The starting design is a 68-residue minibinder of three helices, directed at a DUF371 domain-containing protein from Thermoprotei. All structures and binding effects described here are computed predictions, not measurements.

Target sequence: MSLCNSWFCIEIVKFRGHRNIRATHKTTLEITKDKELTPRGDCIIGVSADKALHDFSERFRKLVSNSDSKLLVMVISDKGNYDIVSAEGHPKLSYTDENKIIIRKSTYIAGNTAGIKSNKSAIDINRKLINDLREGSEGLAIFIVIRKS

Starting design: DDDDEDFEEAAEAFGDKLEDFARSHGVDDDDPDAFAELVFTPAFHKFLAKQARRLPGFSSSQRLKLAQ

Predicted structure:
């Protein structure tokens, strides 16, 4: 039962909102397995995630480790507000982190980096969606990796 | 544990619906560049949101409501 074919894979992450979500960070956004969040965690848009990057399928991780690959991430609340983030894959993306998923506007790569050269960070996410999450809504993050050619 | 199997089945159907959407918009399975262009369109985003709202682990929130 694969969510993959030869040119795209899908991974779906379930998470919860939290009253301390601010989502004001200018260069990253983060979804974490951590259940607790203080207001200092300003890149975090979701907590209590059921997956981190290490939990993504091997086929997803293989596809995203190409410089030609594109990543689309839909973030959506249980009230239906959503946003779309685009980013790029890279051969050095390892998807080894067991706790966090971070999308970056920069080209910085660590084990928790899901994608680089993102068009959006936490501050750019739809404020209606962020407000839903601050009010305790559940959320989904739907990752679609696409390899060109 | 038991809820994960229902979600997994829904996720497979979700993938099939994405493929059907692509075909209905003239994208062949063997044209990944056309699919890549499609997924960044507003029409695809609206379709994706519609399908996402129907995923069972999302609309139910039984774990959150029940203190048991």
């Amino acid at each position: 039962m694969s969510l993959c074919n030869s040119w795209f894979c899908i991974e779906i992450v379930k998470f919860r909102g939290h009253r301390n979500i601010r989502a004001t960070h200018k260069t990253t956004l983060e979804i974490t397995k951590d259940k607790e969040l203080t207001p200092r965690g300003d890149c975090i848009i979701g907590v209590s995630a059921d997956k981190a990057l290490h939990d993504f399928s091997e086929r997803f991780r293989k596809l995203v480790s190409n410089s030609d690959s594109k990543l689309l991430v839909m973030v959506i609340s249980d009230k239906g507000n959503y946003d779309i983030v685009s980013a790029e894959g890279h051969p050095k993306l390892s998807y080894t982190d067991e706790n966090k998923i971070i999308i970056r506007k920069s080209t910085y790569i660590a084990g928790n980096t899901a994608g680089i050269k993102s068009n959006k960070s936490a501050i750019d996410i739809n404020r209606k969606l962020i407000n839903d999450l601050r009010e305790g809504s559940e959320g989904l993050a739907i990752f679609i990796v696409i390899r060109k050619s | 544990d038991d809820d994960d199997e229902d979600f997994e089945e829904a996720a497979e159907a979700f993938g099939d619906k994405l493929e059907d959407f692509a075909r209905s918009h003239g994208v062949d399975d063997d044209d990944p560049d056309a699919f890549a262009e499609l997924v960044f369109t507003p029409a695809f985003h609206k379709f994706l949101a519609k399908q996402a709202r129907r995923l069972p682990g999302f609309s139910s929130s039984q774990r959150l409501k029940l203190a048991q």

The binder lies across a largely hydrophobic face of the target's strands. On helix 1, F7 and F14 cover target I12, K14, I10 and I142. On helix 2, F35 meets target W7, F8 and I146, while V39 and F40 rest on target L72. Helix 3 runs over target I84, M74, I76 and L140. Each design below is compared with the incumbent, the best design so far.

## S61E

Against the target, the S61E design is predicted to outperform the starting design. Neither side chain at this helix 3 position holds a lasting contact, although binder S60 now hydrogen bonds to the backbone of target D78. Glutamate favors helices more than serine does, so the benefit may be indirect. S61E is carried forward.

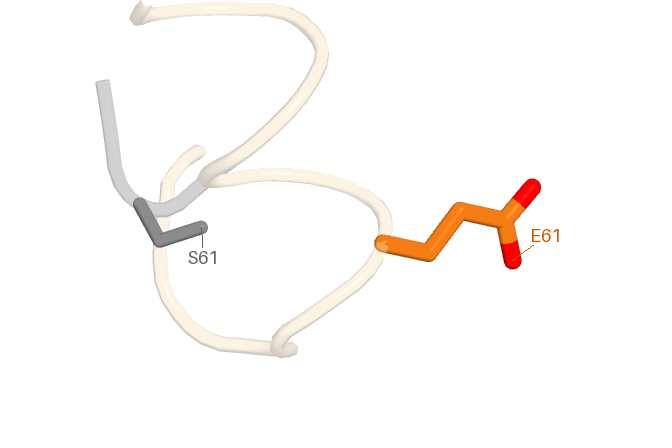
S61E, with the old binder laid onto the new pose, the old side chain gray and the new orange; target residues, blue in close-ups, are too distant to appear. Throughout, dashed lines are the polar contacts of just the one model drawn; the description keeps to bonds found in a majority of the models.

## A49L

Following A49L, predicted binding is reduced. Leucine on helix 3 reaches the same target residues as alanine, M74 and Y82, while binder D4 loses its salt bridge to target K14. The extra bulk finds no new partner and may shift the binder, so alanine stays.

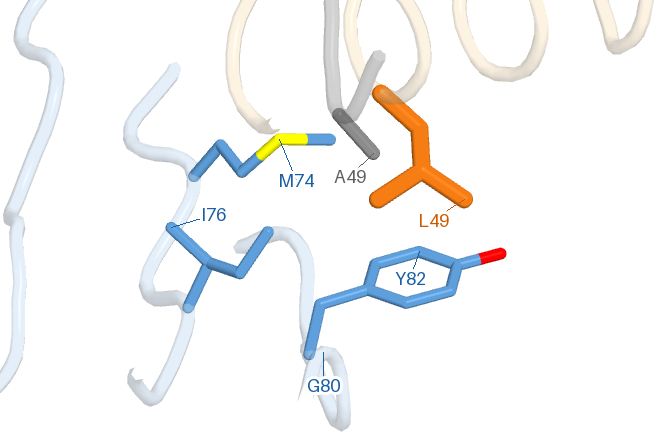
A49L with target M74, I76, G80 and Y82.

## D28A+S59Y

Predicted binding, given D28A+S59Y, stays about level. Loop position 28 only grazes target W7 with either residue. On helix 3, Y59 leaves serine's marginal contact with target D78 to lie against target R16 and hydrogen bond to the target's S48 backbone. Binder S60 loses its bonds to target D78, perhaps offsetting that gain. Neither change is kept.

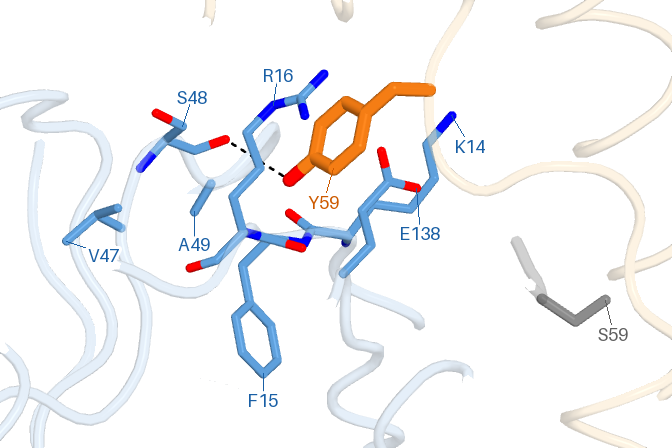
S59Y, with the old binder laid onto the new pose, near target R16, S48 and E138.

## E12D+A36M

With E12D+A36M, the incumbent is expected to be roughly matched. Position 12 on helix 1 trades target L3 for M1. On helix 2, the longer M36 retains target I146 and adds K70, but binder E19 and D33 lose hydrogen bonds. The incumbent stands.

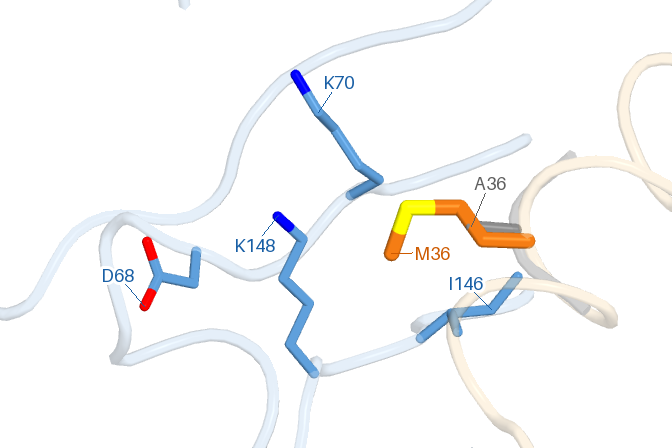
A36M with target D68, K70, I146 and K148.

## A22L+D33N

The A22L+D33N design is predicted to perform worse than the incumbent. Position 22 on helix 1 has no stable partner before or after. D33 on helix 2 hydrogen bonds to target S149, whereas the uncharged asparagine merely brushes target K148. That loss may contribute, though the changes are not separated, and both are dropped.

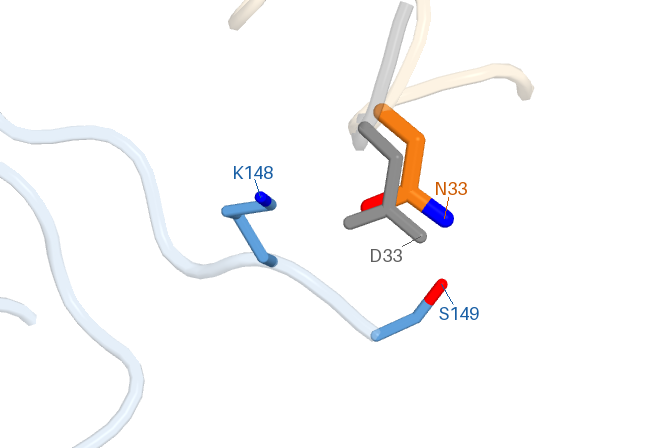
D33N with target K148 and S149.

## D28Y+F44I

After D28Y+F44I, modelled binding is greatly reduced. Y28 remains at the fringe of target W7. On helix 3, F44 reaches target I144, but the shorter, branched isoleucine does not. Poorer packing there or within the binder is a plausible cause, and the pair is rejected.

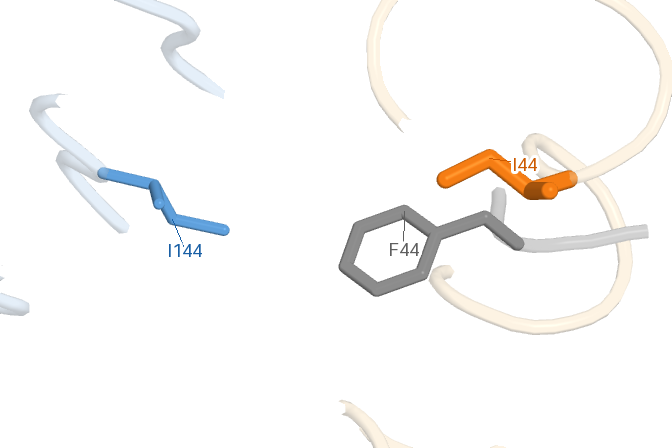
F44I with target I144.

## L48N+A52K

Computed binding, given L48N+A52K, drops sharply. In the incumbent, these helix 3 residues cover target M74, I142 and I76. The new design cannot be placed reliably, so its contacts are unknown. An amide and a charged amine are probably costly to bury on this nonpolar patch. Neither is kept.

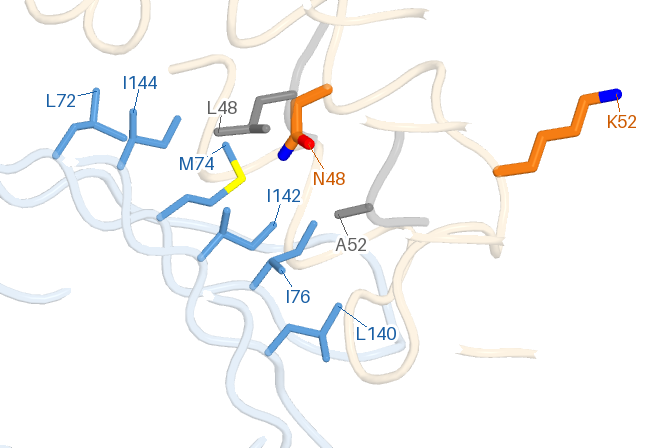
L48N+A52K, laid onto the earlier design's pose, with target M74, I76, I142 and I144.

## V39A+R53K

With V39A+R53K, the incumbent is expected to be outperformed. On helix 2, alanine largely gives up valine's contacts with target L72 and I146. On helix 3, K53 keeps target G80 and adds I76. Binder E19, A22 and R23 now gather around target W7, suggesting that the helices settle differently. Both changes are carried forward.

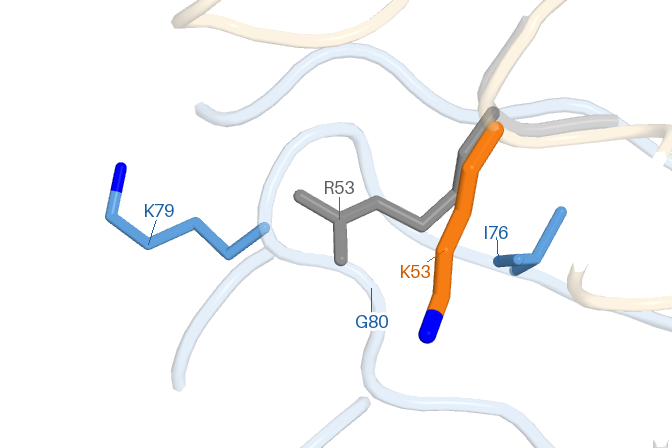
R53K with target I76, K79 and G80.

## P32A+S59Y

The P32A+S59Y design is predicted to perform on par with the incumbent. Loop position 32 moves from target S149 to R147. Y59 lies against target F15, R16 and E138, forming a backbone hydrogen bond with the last. Bonds from binder D33 and S60 are lost, so gains and losses may cancel. The incumbent is unchanged.

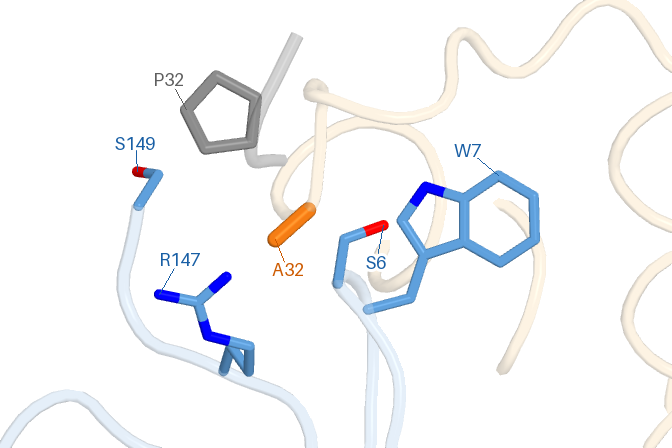
P32A with target S6, W7, R147 and S149.

## P32G+F35K

Following P32G+F35K, predicted binding is much weaker. G32 exchanges proline's contact with target S149 for a backbone bond to target K148. K35 still touches target W7 but abandons F8 and I146, and binder E19, R23 and V27 also leave the tryptophan. Losing the aromatic ring probably loosens this cluster, and glycine may make the loop more flexible. Both are discarded.

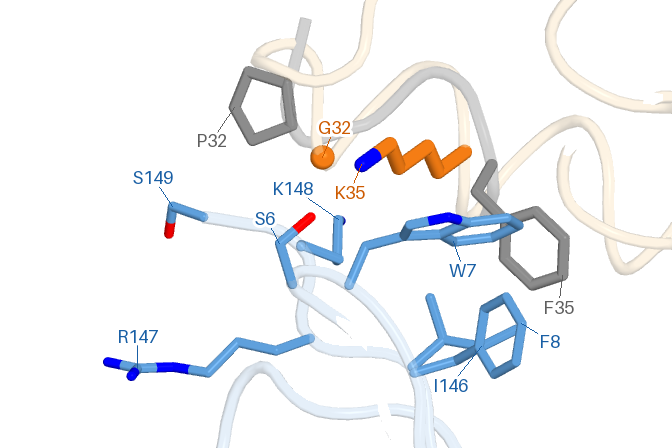
P32G+F35K with target W7, F8, I146 and K148.

## P56M+S59Y

Predicted binding, given P56M+S59Y, rises greatly. Proline at 56 has no lasting partner, whereas methionine spreads across target I76, S77, D78, G139 and L140. It also restores a backbone NH, which may regularize helix 3. Y59 now rests on target K14 and L140 and hydrogen bonds to target E138. Since S59Y brought no net gain in its earlier pairings, methionine may help seat the ring, but neither change is tested alone. Both are carried forward.

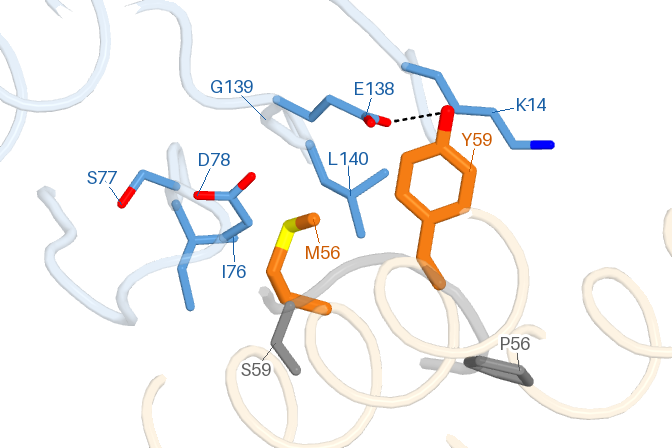
P56M+S59Y, with the old binder laid onto the new pose, beside target K14, I76, D78, E138 and L140.

## K53R

With K53R, the incumbent is expected to be about equalled. Arginine retains lysine's contacts with target I76 and Y82 and adds a hydrogen bond to the target's G80 backbone. Either long basic side chain seems adequate, hinting that V39A mattered in the earlier pair, although the background has since changed. Lysine stays.

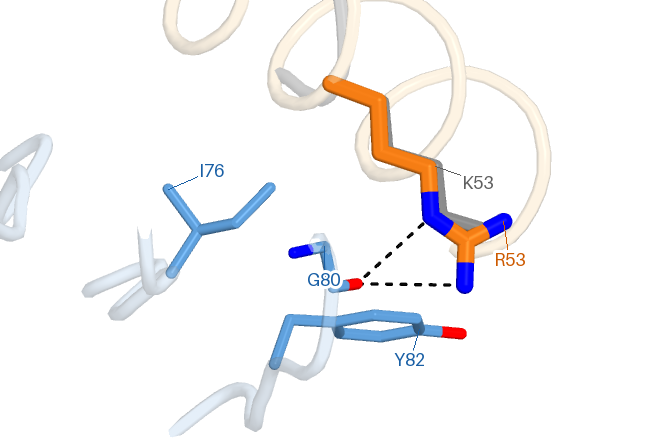
K53R with target I76, G80 and Y82.

## L18Q+A39L

The L18Q+A39L design is predicted to fall far below the incumbent. On helix 1, polar Q18 loses leucine's contact with target F8 and only skims I10. L39 presses on target L72 and I144, while neighboring binder F40 loses target K70. Lost hydrophobic cover and crowding could each contribute. Neither change survives.

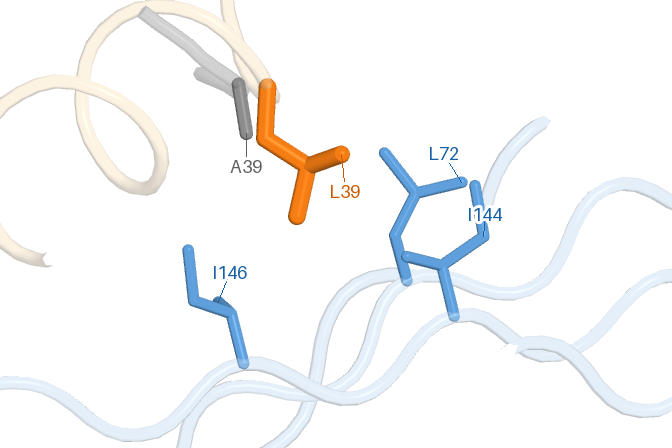
A39L with target L72, I144 and I146.

## F14P

After F14P, computed binding is greatly reduced. Phenylalanine covers target I10 and I142, but proline reaches only I12, and binder F7 loses target I12, K14 and L140. Proline probably distorts helix 1 as well as removing a large nonpolar surface. F14 is retained.

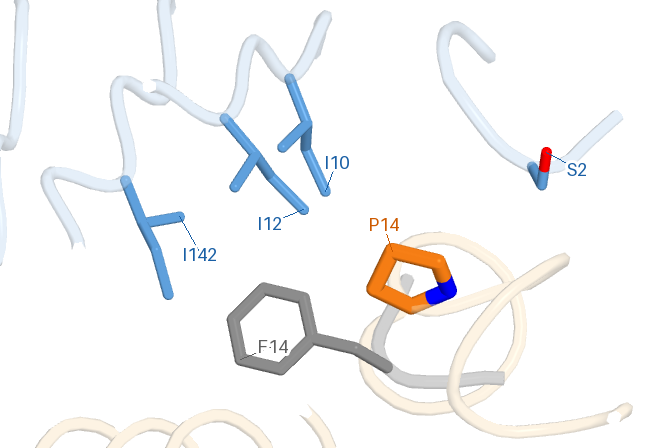
F14P with target I10, I12 and I142.

## H45V+Y59E

Predicted binding, given H45V+Y59E, drops steeply. On helix 3, H45 rests on target I84, which valine scarcely reaches. E59 forms a salt bridge with target K14 but loses L140 and sits near the like-charged target E138. The bridge seemingly cannot repay the lost packing and added repulsion, and the pair is rejected.

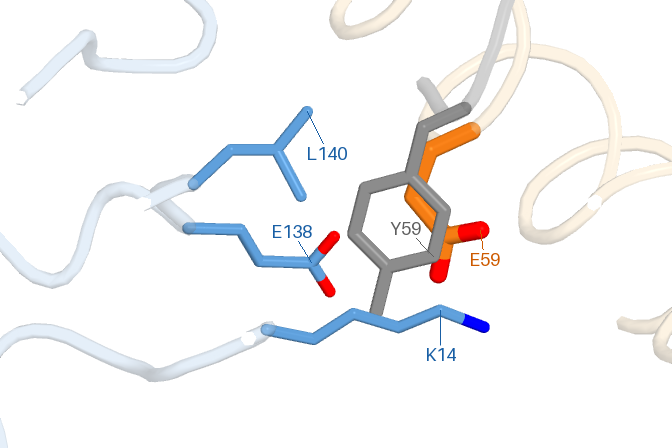
Y59E with target K14, E138 and L140.

## L18V+V27Y

With L18V+V27Y, the incumbent is expected to remain the better binder. V18 keeps target F8 and adds I10, though valine suits a helix less well than leucine. In the loop, Y27 gives up most of valine's contact with target W7, and binder E19 also stops packing there. The larger ring may fit this cluster poorly. Both changes are dropped.

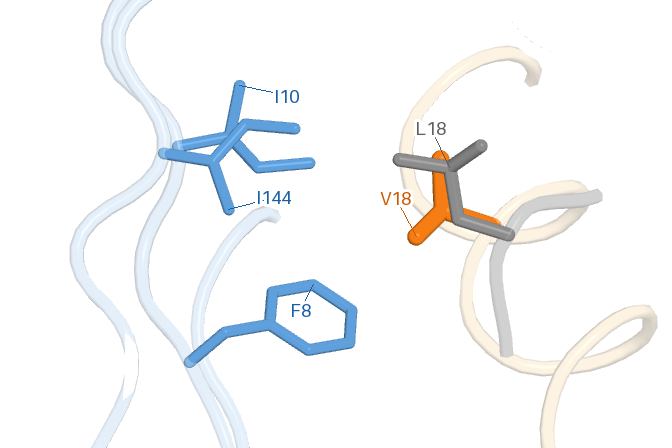
L18V with target F8, I10 and I144.

## L55N

The L55N design is predicted to perform far worse than the incumbent. L55 on helix 3 lies against target L140, whereas asparagine only brushes that residue and target I12. Because the two side chains are similar in size, this single change suggests that the site needs hydrophobicity. Leucine stays.

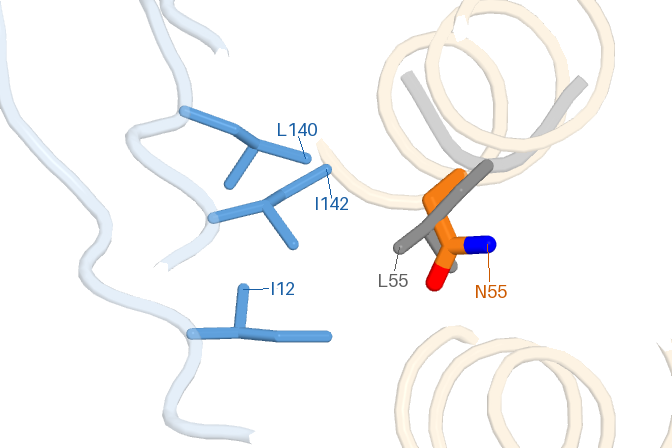
L55N with target I12, L140 and I142.

## E12K+H45M

Following E12K+H45M, predicted binding is essentially unaltered. K12 rests on target L3, which glutamate only grazes. M45 keeps target I84 and adds L72, while binder F40 loses target S86. The charge reversal and the methionine appear tolerated together, but the incumbent remains.

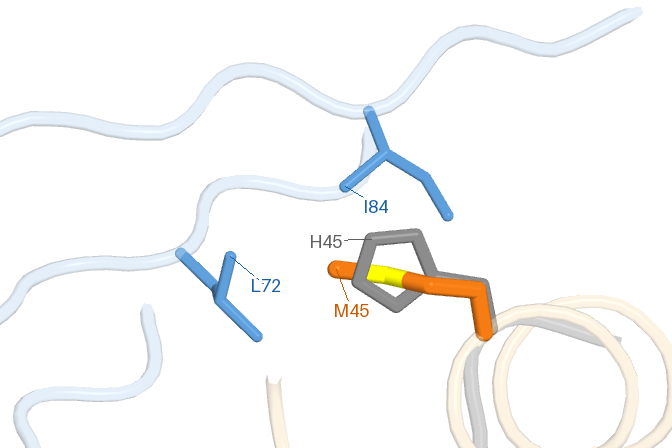
H45M with target L72 and I84.

## What the target favors

The best design overall is S61E+V39A+R53K+P56M+S59Y. It is predicted to bind far better than the starting design, with a confidently modelled interface.

Final design: DDDDEDFEEAAEAFGDKLEDFARSHGVDDDDPDAFAELAFTPAFHKFLAKQAKRLMGFYSEQRLKLAQ

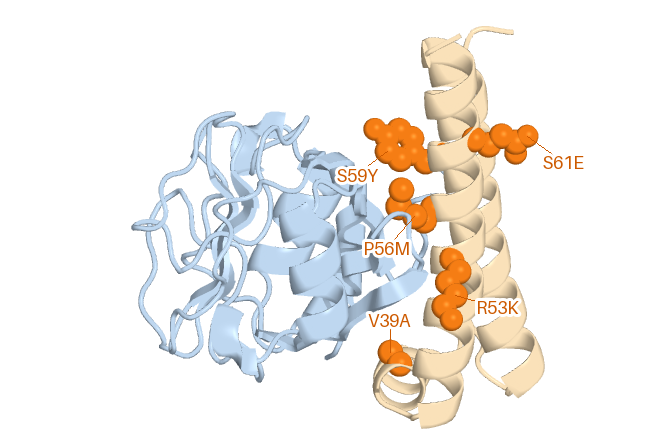
The final complex, with the target pale blue, the binder pale orange and side chains differing from the start as orange spheres.

The predictions favor continuous nonpolar cover of the target's strands. Binder F14 over target I10 and I142, and L55 against target L140, have the clearest support from single changes. Paired changes also point to a hydrophobic residue at 18, aromatics at 35 and 44, and nonpolar residues at 48 and 52 over target M74 and I76. At the end of helix 3, the favored combination is M56 beside target I76 and L140 with Y59, which both packs and hydrogen bonds to target E138.

Alanine appears sufficient at binder positions 39 and 49, position 53 accepts lysine or arginine, and position 45 seems to need enough reach to meet target I84. At the edges, the predictions favor keeping V27 against target W7, D33 bonded to target S149, and glutamate at 61. They disfavor polar or charged side chains on the hydrophobic face, proline at 14, extra bulk at 49 and possibly 39, and probably an acid at 59 beside target E138.